The target is a fucolectin tachylectin-4 pentraxin-1 domain-containing protein from a fish of the Euteleosteomorpha, possibly just one domain of it. Its site combines loops and short helices, with aromatic and charged side chains. The binder is a nanobody, and both chains are numbered sequentially.

Target sequence: FLFLYFFFLNVSYTGYPLPNVALKGEATQSSTLSFATASKAIDGRRNSFYSDGFCSHTAKDETNPWWRVDLQRSFTITAVKVTNRGDCCAERLDGAEIRIGNSLENNGNNNPRCASISHINAGKTYTFQCDGGSMEGRFVNVFLPGQKKTLTLCEVEVYAAPQNGNQNPR

Starting nanobody: EVQLVESGGGLVQPGGSLRLSCAASGYTFGIILMGWYRQAPGKGREFVAAINRGGKTFYADSVKGRFTISRDNSKNTVYLQMNSLRAEDTAVYYCAAEDPRSSVDLYWGQGTQVTVSS

Predicted structure:
């Protein structure tokens, strides 16, 4: 009874968001507008007001802008959450791709695709589970292909499968 | 369609103070941020300070504690109070404004020279 309930919670617990591993990561992006550095998207807050300093932002009208977090080691990534800006311009994120892998070739944008972002409503957080299931990766990119693109991210959260305690952090 | 006019630059001794002003005119409804950048000879433009419509301020690390940005709520005018000036602060200071729907990154003023020399 209690074991079954606890065991059922353990299964649910493995399905629940584990600690956001992006919080200890190192973020970079293709360019930076004003004060809106890449690290603003991994500060642990889903505040969607860019002008309040809570969002990363590339230069406007850039070709193929990107944002990346280096998780510092490889994880089995089960979900990525993305919070879009809420003060304007929600359509700018449309067509972005979440890419996950271990390569920095083309700034990590050539890593396998986890998901496409068709649209995130202004100020909202959407959860993306990778199209083919969980993916191994050290780098998580939000890549916005095309000309005259502008990439704004107010939070990116990365959730991974539990570790069995036998990690080799190299 | 948005014009920015700076004033208040000049020559000052190290340790001195200057107050820069920037007035915005034209189609200012969409402006969400105003601020200051500077460009020293032979260098690129660097962010100095910004203020949003609600009065929240942002500063480059190199100016924190010495510079204060403020705005007049009744005007589209921002001020940069520059205290404890150093030779390294010598630059052309540009007012900047951001409208998120504009195709340009920032609207820019003409610049005002600040020279800190002993």
């Amino acid at each position: 009874f209690l074991f079954l309930y606890f065991f059922f919670l353990n299964v649910s617990y493995t399905g629940y968001p584990l600690p956001n591993v992006a919080l200890k990561g190192e973020a970079t992006q293709s360019s930076t507008l004003s004060f809106a550095t890449a690290s603003k998207a991994i500060d642990g807050r889903r505040n969607s007001f860019y002008s309040d300093g809570f969002c990363s932002h590339t230069a406007k009208d850039e070709t193929n802008p990107w944002w990346r977090v280096d998780l510092q080691r490889s994880f089995t990534i089960t979900a990525v959450k993305v919070t879009n800006r809420g003060d304007c311009c929600a359509e700018r994120l449309d067509g972005a791709e979440i890419r996950i892998g271990n390569s920095l070739e083309n700034n990590g944008n050539n890593n396998p695709r986890c998901a496409s972002i068709s649209h995130i409503n202004a100020g909202k957080t959407y959860t993306f589970q990778c199209d083919g299931g969980s993916m191994e990766g050290r780098f998580v990119n939000v890549f916005l292909p095309g000309q005259k693109k502008t990439l704004t991210l107010c939070e990116v959260e990365v959730y991974a499968a539990p570790q069995n305690g036998n990690q080799n952090p190299r | 369609e948005v014009q920015l006019v700076e004033s208040g630059g000049g020559l000052v001794q190290p340790g001195g103070s200057l107050r820069l002003s920037c007035a915005a005119s034209g189609y200012t409804f969409g402006i969400i941020l105003m601020g200051w950048y500077r460009q020293a000879p032979g260098k690129g433009r660097e962010f100095v300070a910004a203020i949003n419509r609600g009065g929240k301020t942002f500063y480059a690390d190199s100016v924190k504690g010495r510079f204060t940005i403020s705005r007049d709520n009744s005007k589209n005018t921002v001020y940069l109070q520059m205290n404890s000036l150093r030779a390294e602060d010598t630059a052309v200071y540009y007012c900047a404004a951001e409208d998120p729907r504009s195709s340009v990154d920032l609207y820019w003023g003409q610049g005002t020279q600040v020279t800190v020399s002993s």

Every structure and outcome here is a computed prediction, untested by experiment. Substitutions always refer to the binder.

The first mutant combines Glu98Thr and Asp105Val in CDR3. Glu98 hydrogen-bonds to target Tyr50, and Asp105 to the backbone of target Lys60. The thing to know about this pair is that it greatly weakens the predicted interaction. No reliable pose emerges, perhaps because both carboxylates are gone.

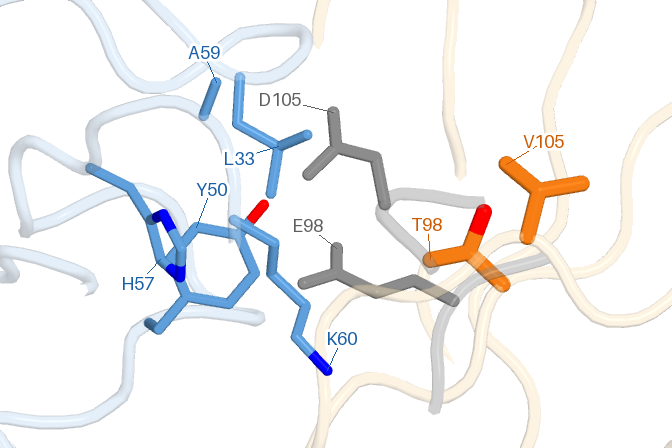
Glu98Thr and Asp105Val near target Tyr50 and Lys60, with old side chains gray, new ones orange and target residues blue. In every panel, a dashed line is a polar contact in that particular model; the text goes by what most predictions agree on, which may be fewer bonds.

Ile32Thr changes a CDR1 residue lying against target Tyr50 and Ser51, while Asp105Lys reverses a charge beside target Lys60. Together they strongly disfavor predicted binding. The complex cannot be modelled with confidence; repulsion between the lysines may contribute.

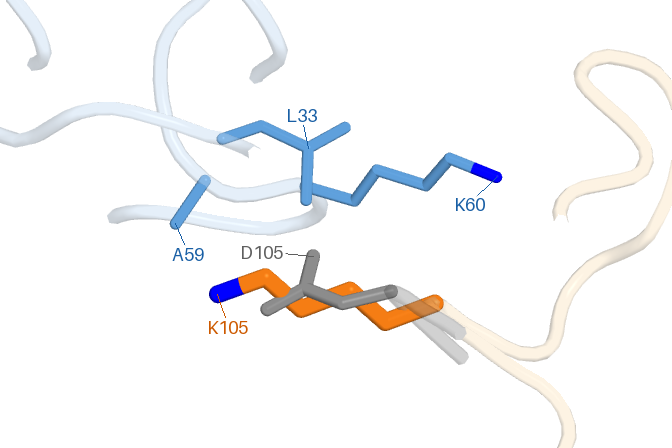
Asp105Lys, overlaid on the earlier pose, near target Leu33, Ala59 and Lys60.

Leu33Phe enlarges a CDR1 residue touching target Phe35, Tyr50 and Ser51, and Pro100Asp replaces a proline resting on target Cys88. Introduced into the starting design, they produce a large gain in predicted binding and are carried forward. Phe33 keeps the same neighbors, while Asp100 forms a salt bridge with target Arg85. That charge pairing is a plausible cause, although the larger ring may also help.

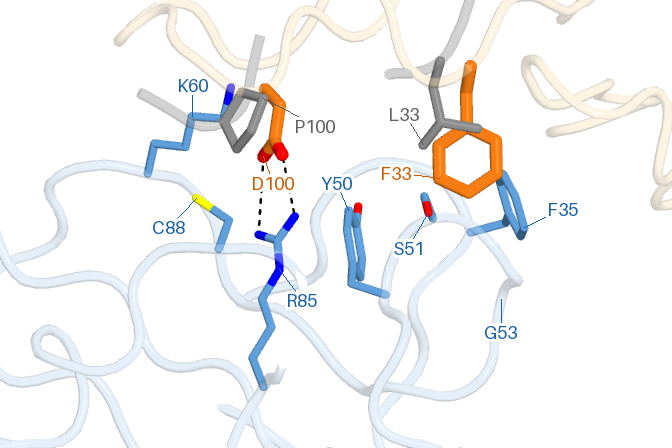
Leu33Phe and Pro100Asp near target Phe35, Tyr50 and Arg85.

Phe33Tyr adds a hydroxyl beside the target's aromatic residues, and Glu98Leu removes the hydrogen-bond partner of target Tyr50. The modelled interaction is much weaker than in the best design so far. No dependable pose remains, possibly because polar and nonpolar groups are now mismatched at both positions.

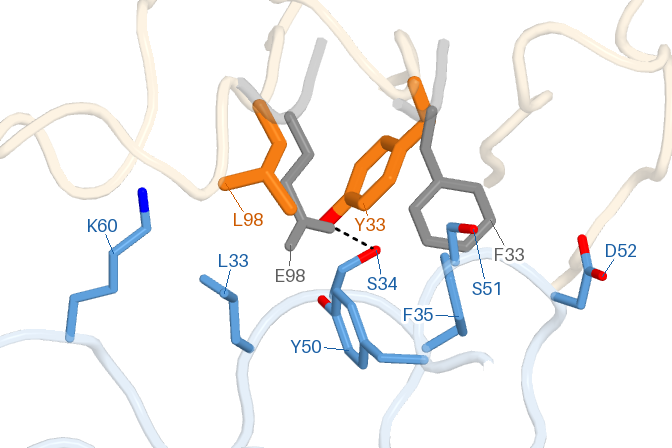
Phe33Tyr and Glu98Leu near target Phe35 and Tyr50.

The next mutant carries Phe58Tyr, Asp99Arg and Leu106Phe. Phe58, in CDR2, lies against target Phe35, Asp52 and Gly53; the Asp99 backbone bonds to target Lys60; Leu106 touches target Ser34. The combination strongly disfavors computed binding. Tyr58 adds a hydrogen bond, but binder residues 102 and 104 lose theirs to target Lys60, suggesting that CDR3 sits less well.

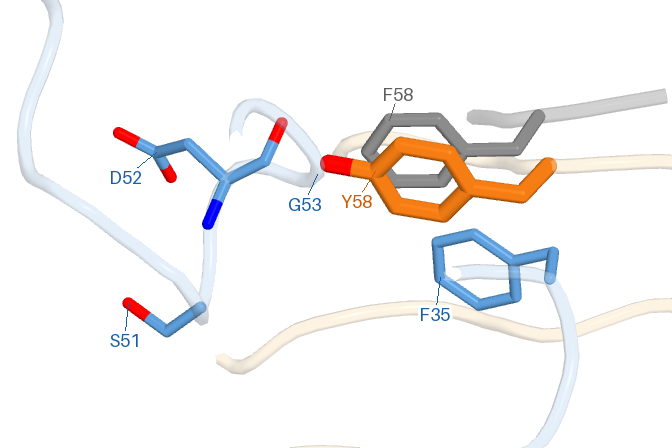
Phe58Tyr near target Phe35, Asp52 and Gly53.

Ile32Phe and Leu106Ile alter contacts with target Tyr50 and Ser34, respectively, while Asn52Gly removes a CDR2 side chain that hydrogen-bonds to target Ser51 and Asp52. They produce a large loss in predicted binding. Phe32 shifts toward target Asp87 and Cys88, Ile106 makes no lasting contact, and Gly52 only grazes target Ser51. The missing asparagine bonds are a likely cost.

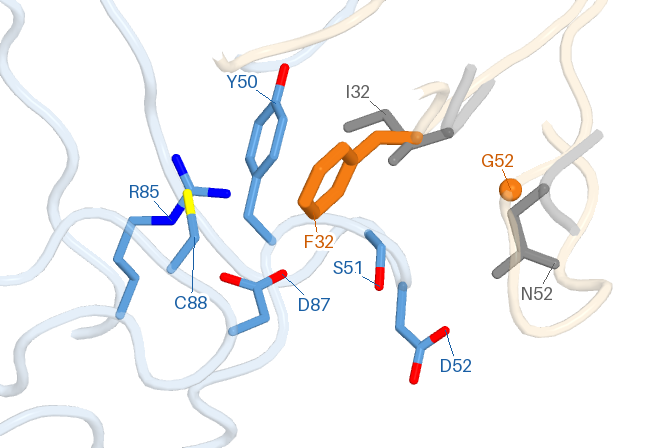
Ile32Phe and Asn52Gly near target Tyr50, Ser51, Asp52 and Cys88.

Asn52Gln lengthens that same amide, and Asp105Ala removes the carboxylate bonded to the target Lys60 backbone. This pair greatly weakens the predicted interaction and leaves the pose uncertain. Hydrogen bonds depend on reach as well as chemistry, so either change could be responsible.

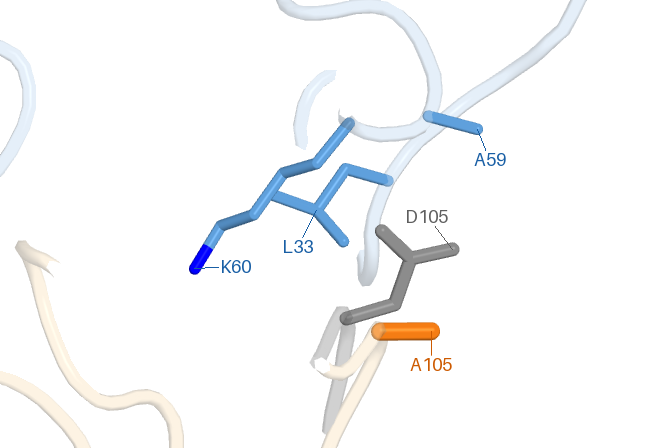
Asp105Ala, overlaid on the earlier pose, near target Leu33, Ala59 and Lys60.

Ser103Pro changes a residue that only brushes target Lys60 and Asp61, and Leu106Asn replaces the leucine against target Ser34. These CDR3 substitutions favor predicted binding, and both are kept. Neither new residue makes much contact, although the Asp100 backbone gains a bond to target Arg92. Proline may stiffen the loop in a useful shape, but the contacts do not settle the cause.

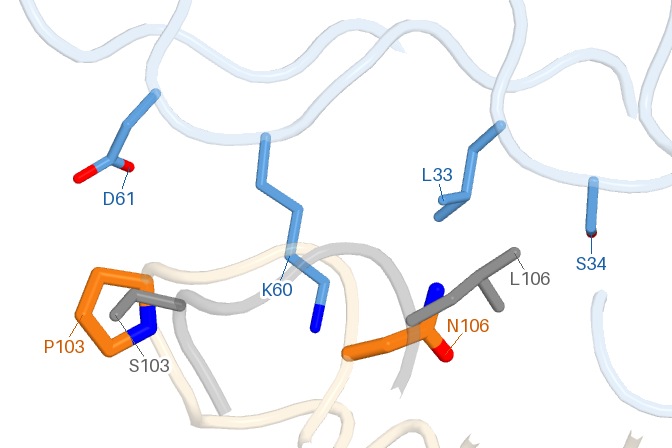
Ser103Pro and Leu106Asn near target Leu33, Ser34, Lys60 and Asp61.

Phe33Tyr returns with Asp99Phe and Asp100Glu. The old residues respectively touch the target's aromatic patch, bond through the backbone to target Lys60, and pair with target Arg85. Introduced into the best design so far, the three produce a loss in predicted binding. Tyr33 leaves target Tyr50 for Ser34, and Phe99 retains the backbone bond. Glu100 keeps the salt bridge but loses its backbone bonds and approaches the like charge of target Asp87, so it may be too long.

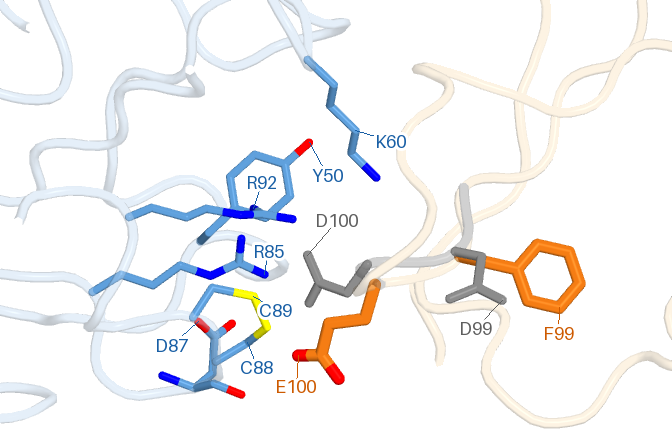
Asp100Glu and Asp99Phe near target Lys60, Arg85 and Asp87.

Asp99Leu and Asp105Ser replace two acids that bond to target Lys60. The thing to know about this mutant is that its modelled interaction is far weaker. Both bonds survive, but Ser105 lacks the aspartate's contacts with target Leu33 and Ala59. Lost packing, or less negative charge near the lysine, could account for the result.

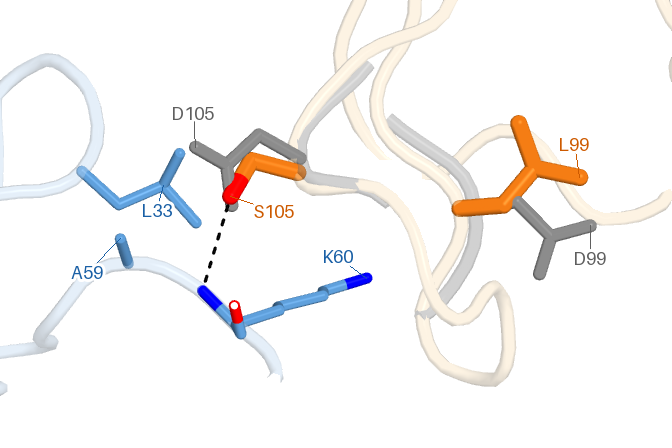
Asp105Ser and Asp99Leu near target Leu33, Ala59 and Lys60.

Pro103Ala and Asn106Phe change lightly contacting residues, while Asp105Leu swaps the acid beside target Lys60 for a hydrocarbon of similar shape. The set strongly disfavors predicted binding. Phe106 rests on target Leu33, but Ala103 has no steady contact and Leu105 scarcely reaches the lysine. Shape alone seems insufficient at position 105.

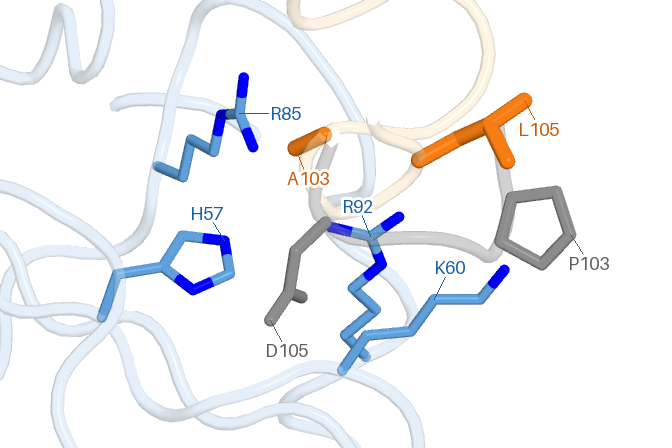
Asp105Leu and Pro103Ala, with the earlier binder overlaid on the new pose, near target His57, Lys60 and Arg92.

Phe33Val shrinks the residue on the aromatic patch, Lys56Val removes a CDR2 partner of target Asp52, and Asp105Tyr puts a ring in place of the acid beside target Lys60. They produce a large loss in computed binding. Val33 no longer reaches target Tyr50, Val56 loses contact, and binder residues 99 and 102 release target Lys60. The cost is probably spread across the interface.

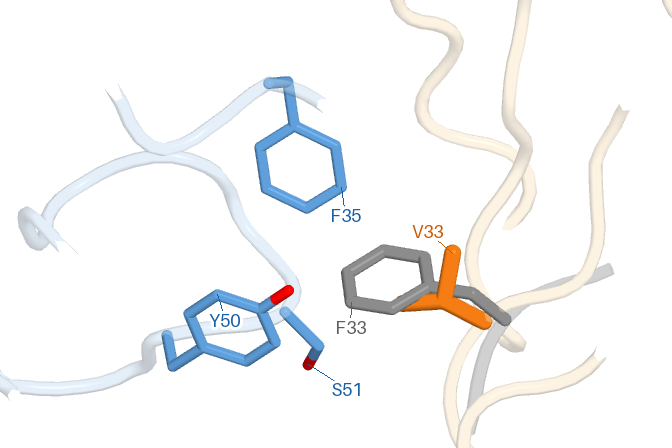
Phe33Val near target Phe35, Tyr50 and Ser51.

Asp100Leu replaces the partner of target Arg85, and Ser102Asp alters a residue whose backbone bonds to target Lys60. The pair greatly weakens the predicted interaction. Leu100 lies against target Asp87 without a salt bridge, and Asp102 has no persistent contact. Neighboring contacts also vanish, suggesting a displaced loop.

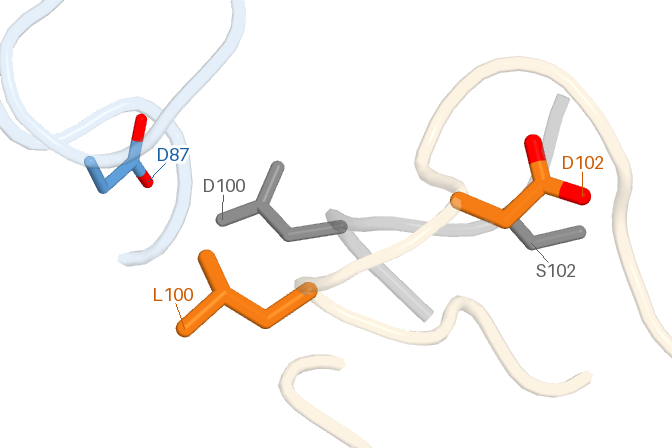
Asp100Leu and Ser102Asp, with the earlier binder overlaid on the new pose, near target Asp87.

Asp100Ile again removes the charge facing target Arg85, while Pro103Trp adds bulk where proline only skims target Lys60 and Asp61. These changes strongly disfavor modelled binding. Ile100 touches target Asp87 and Cys88, and Trp103 meets target Arg92, but such packing apparently cannot replace the lost polar bonds.

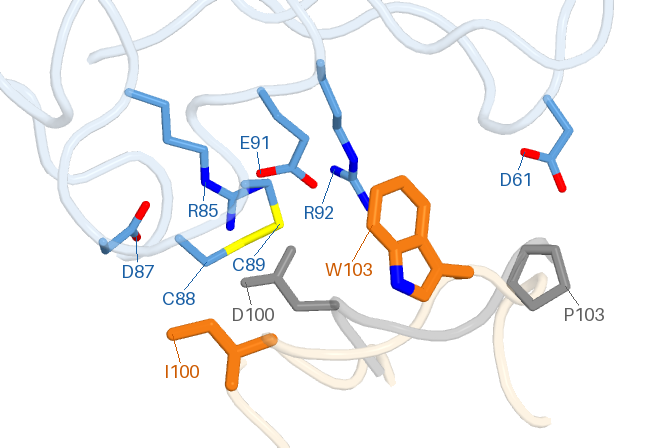
Asp100Ile and Pro103Trp near target Arg85, Asp87, Cys88 and Arg92.

Asn52Tyr and Lys56Met replace residues bonded to target Asp52, and Asp100Gly removes the side chain paired with target Arg85. Together they produce a large loss in predicted binding. No credible pose is found, plausibly because CDR2 and CDR3 lose polar anchors at once.

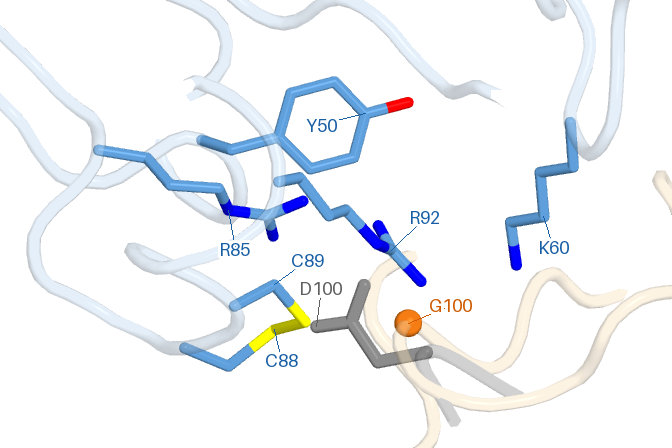
Asp100Gly near target Lys60, Arg85 and Arg92.

Phe33Ile makes the residue on the aromatic patch aliphatic, Asp99Glu lengthens an acid whose backbone bonds to target Lys60, and Val104Ile enlarges a residue at the edge of that lysine. This combination strengthens the predicted interaction and becomes the best design so far. All three keep their predecessors' contacts, while binder Ala50, Glu98 and Arg101 gain packing against target Phe35, Leu33 and Cys88, respectively. A closer overall fit seems likely, though no single substitution can be credited.

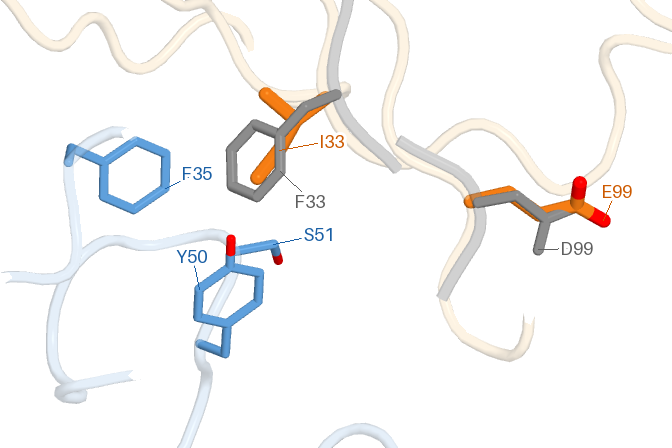
Phe33Ile and Asp99Glu, with target Phe35, Tyr50 and Ser51.

Phe58Tyr, at the ring against target Phe35, Asp52 and Gly53, is now paired with Asp100Trp, at the acid facing target Arg85. The two strongly disfavor predicted binding. Tyr58 gains hydrogen bonds to the target backbone, but Trp100 has no salt bridge and binder Arg101 leaves target Cys88 and Cys89. Those losses appear to outweigh the new bonds.

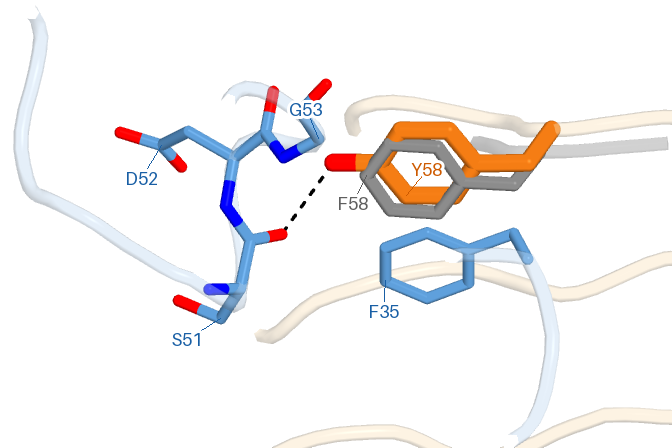
Phe58Tyr near target Phe35, Ser51, Asp52 and Gly53.

The best design overall carries Leu33Ile, Asp99Glu, Pro100Asp, Ser103Pro, Val104Ile and Leu106Asn. It is predicted to bind far better than the start, with a confidently modelled interface.

Final nanobody: EVQLVESGGGLVQPGGSLRLSCAASGYTFGIIIMGWYRQAPGKGREFVAAINRGGKTFYADSVKGRFTISRDNSKNTVYLQMNSLRAEDTAVYYCAAEEDRSPIDNYWGQGTQVTVSS

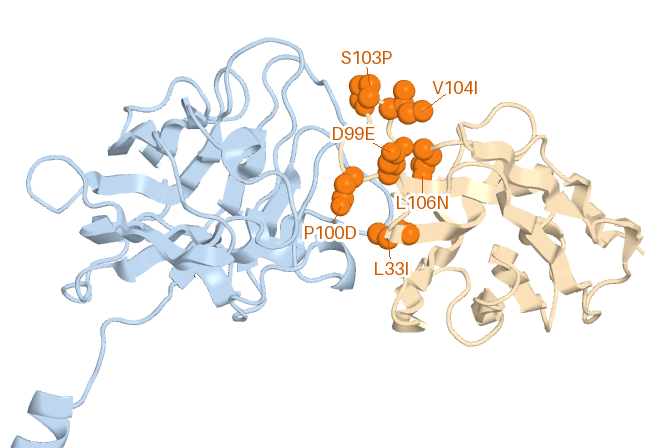
The final complex, with the target pale blue, the binder pale orange and side chains that differ from the start as orange spheres.

For this target, the predictions favor a nonpolar surface flanked by well-placed polar groups. Binder position 33 suits isoleucine or phenylalanine against target Phe35 and Tyr50, with binder Phe47, Ala50 and Phe58 also covering Phe35. Binder Asn52 and Lys56 supply hydrogen bonds around target Asp52, and binder Glu98 bonds to target Tyr50.

In CDR3, the favored arrangement has Asp100 facing target Arg85, Arg101 facing target Glu91, and Asp105 and the loop backbone holding target Lys60. Position 99 fares best as an acid, and the lightly contacting positions accommodate Pro103, Ile104 and Asn106. The predictions argue against replacing Asn52, Glu98, Asp100 or Asp105, and against tyrosine at 33 or 58, even where it adds a hydrogen bond. Because every mutant combines substitutions, these preferences remain inferences from recurring patterns.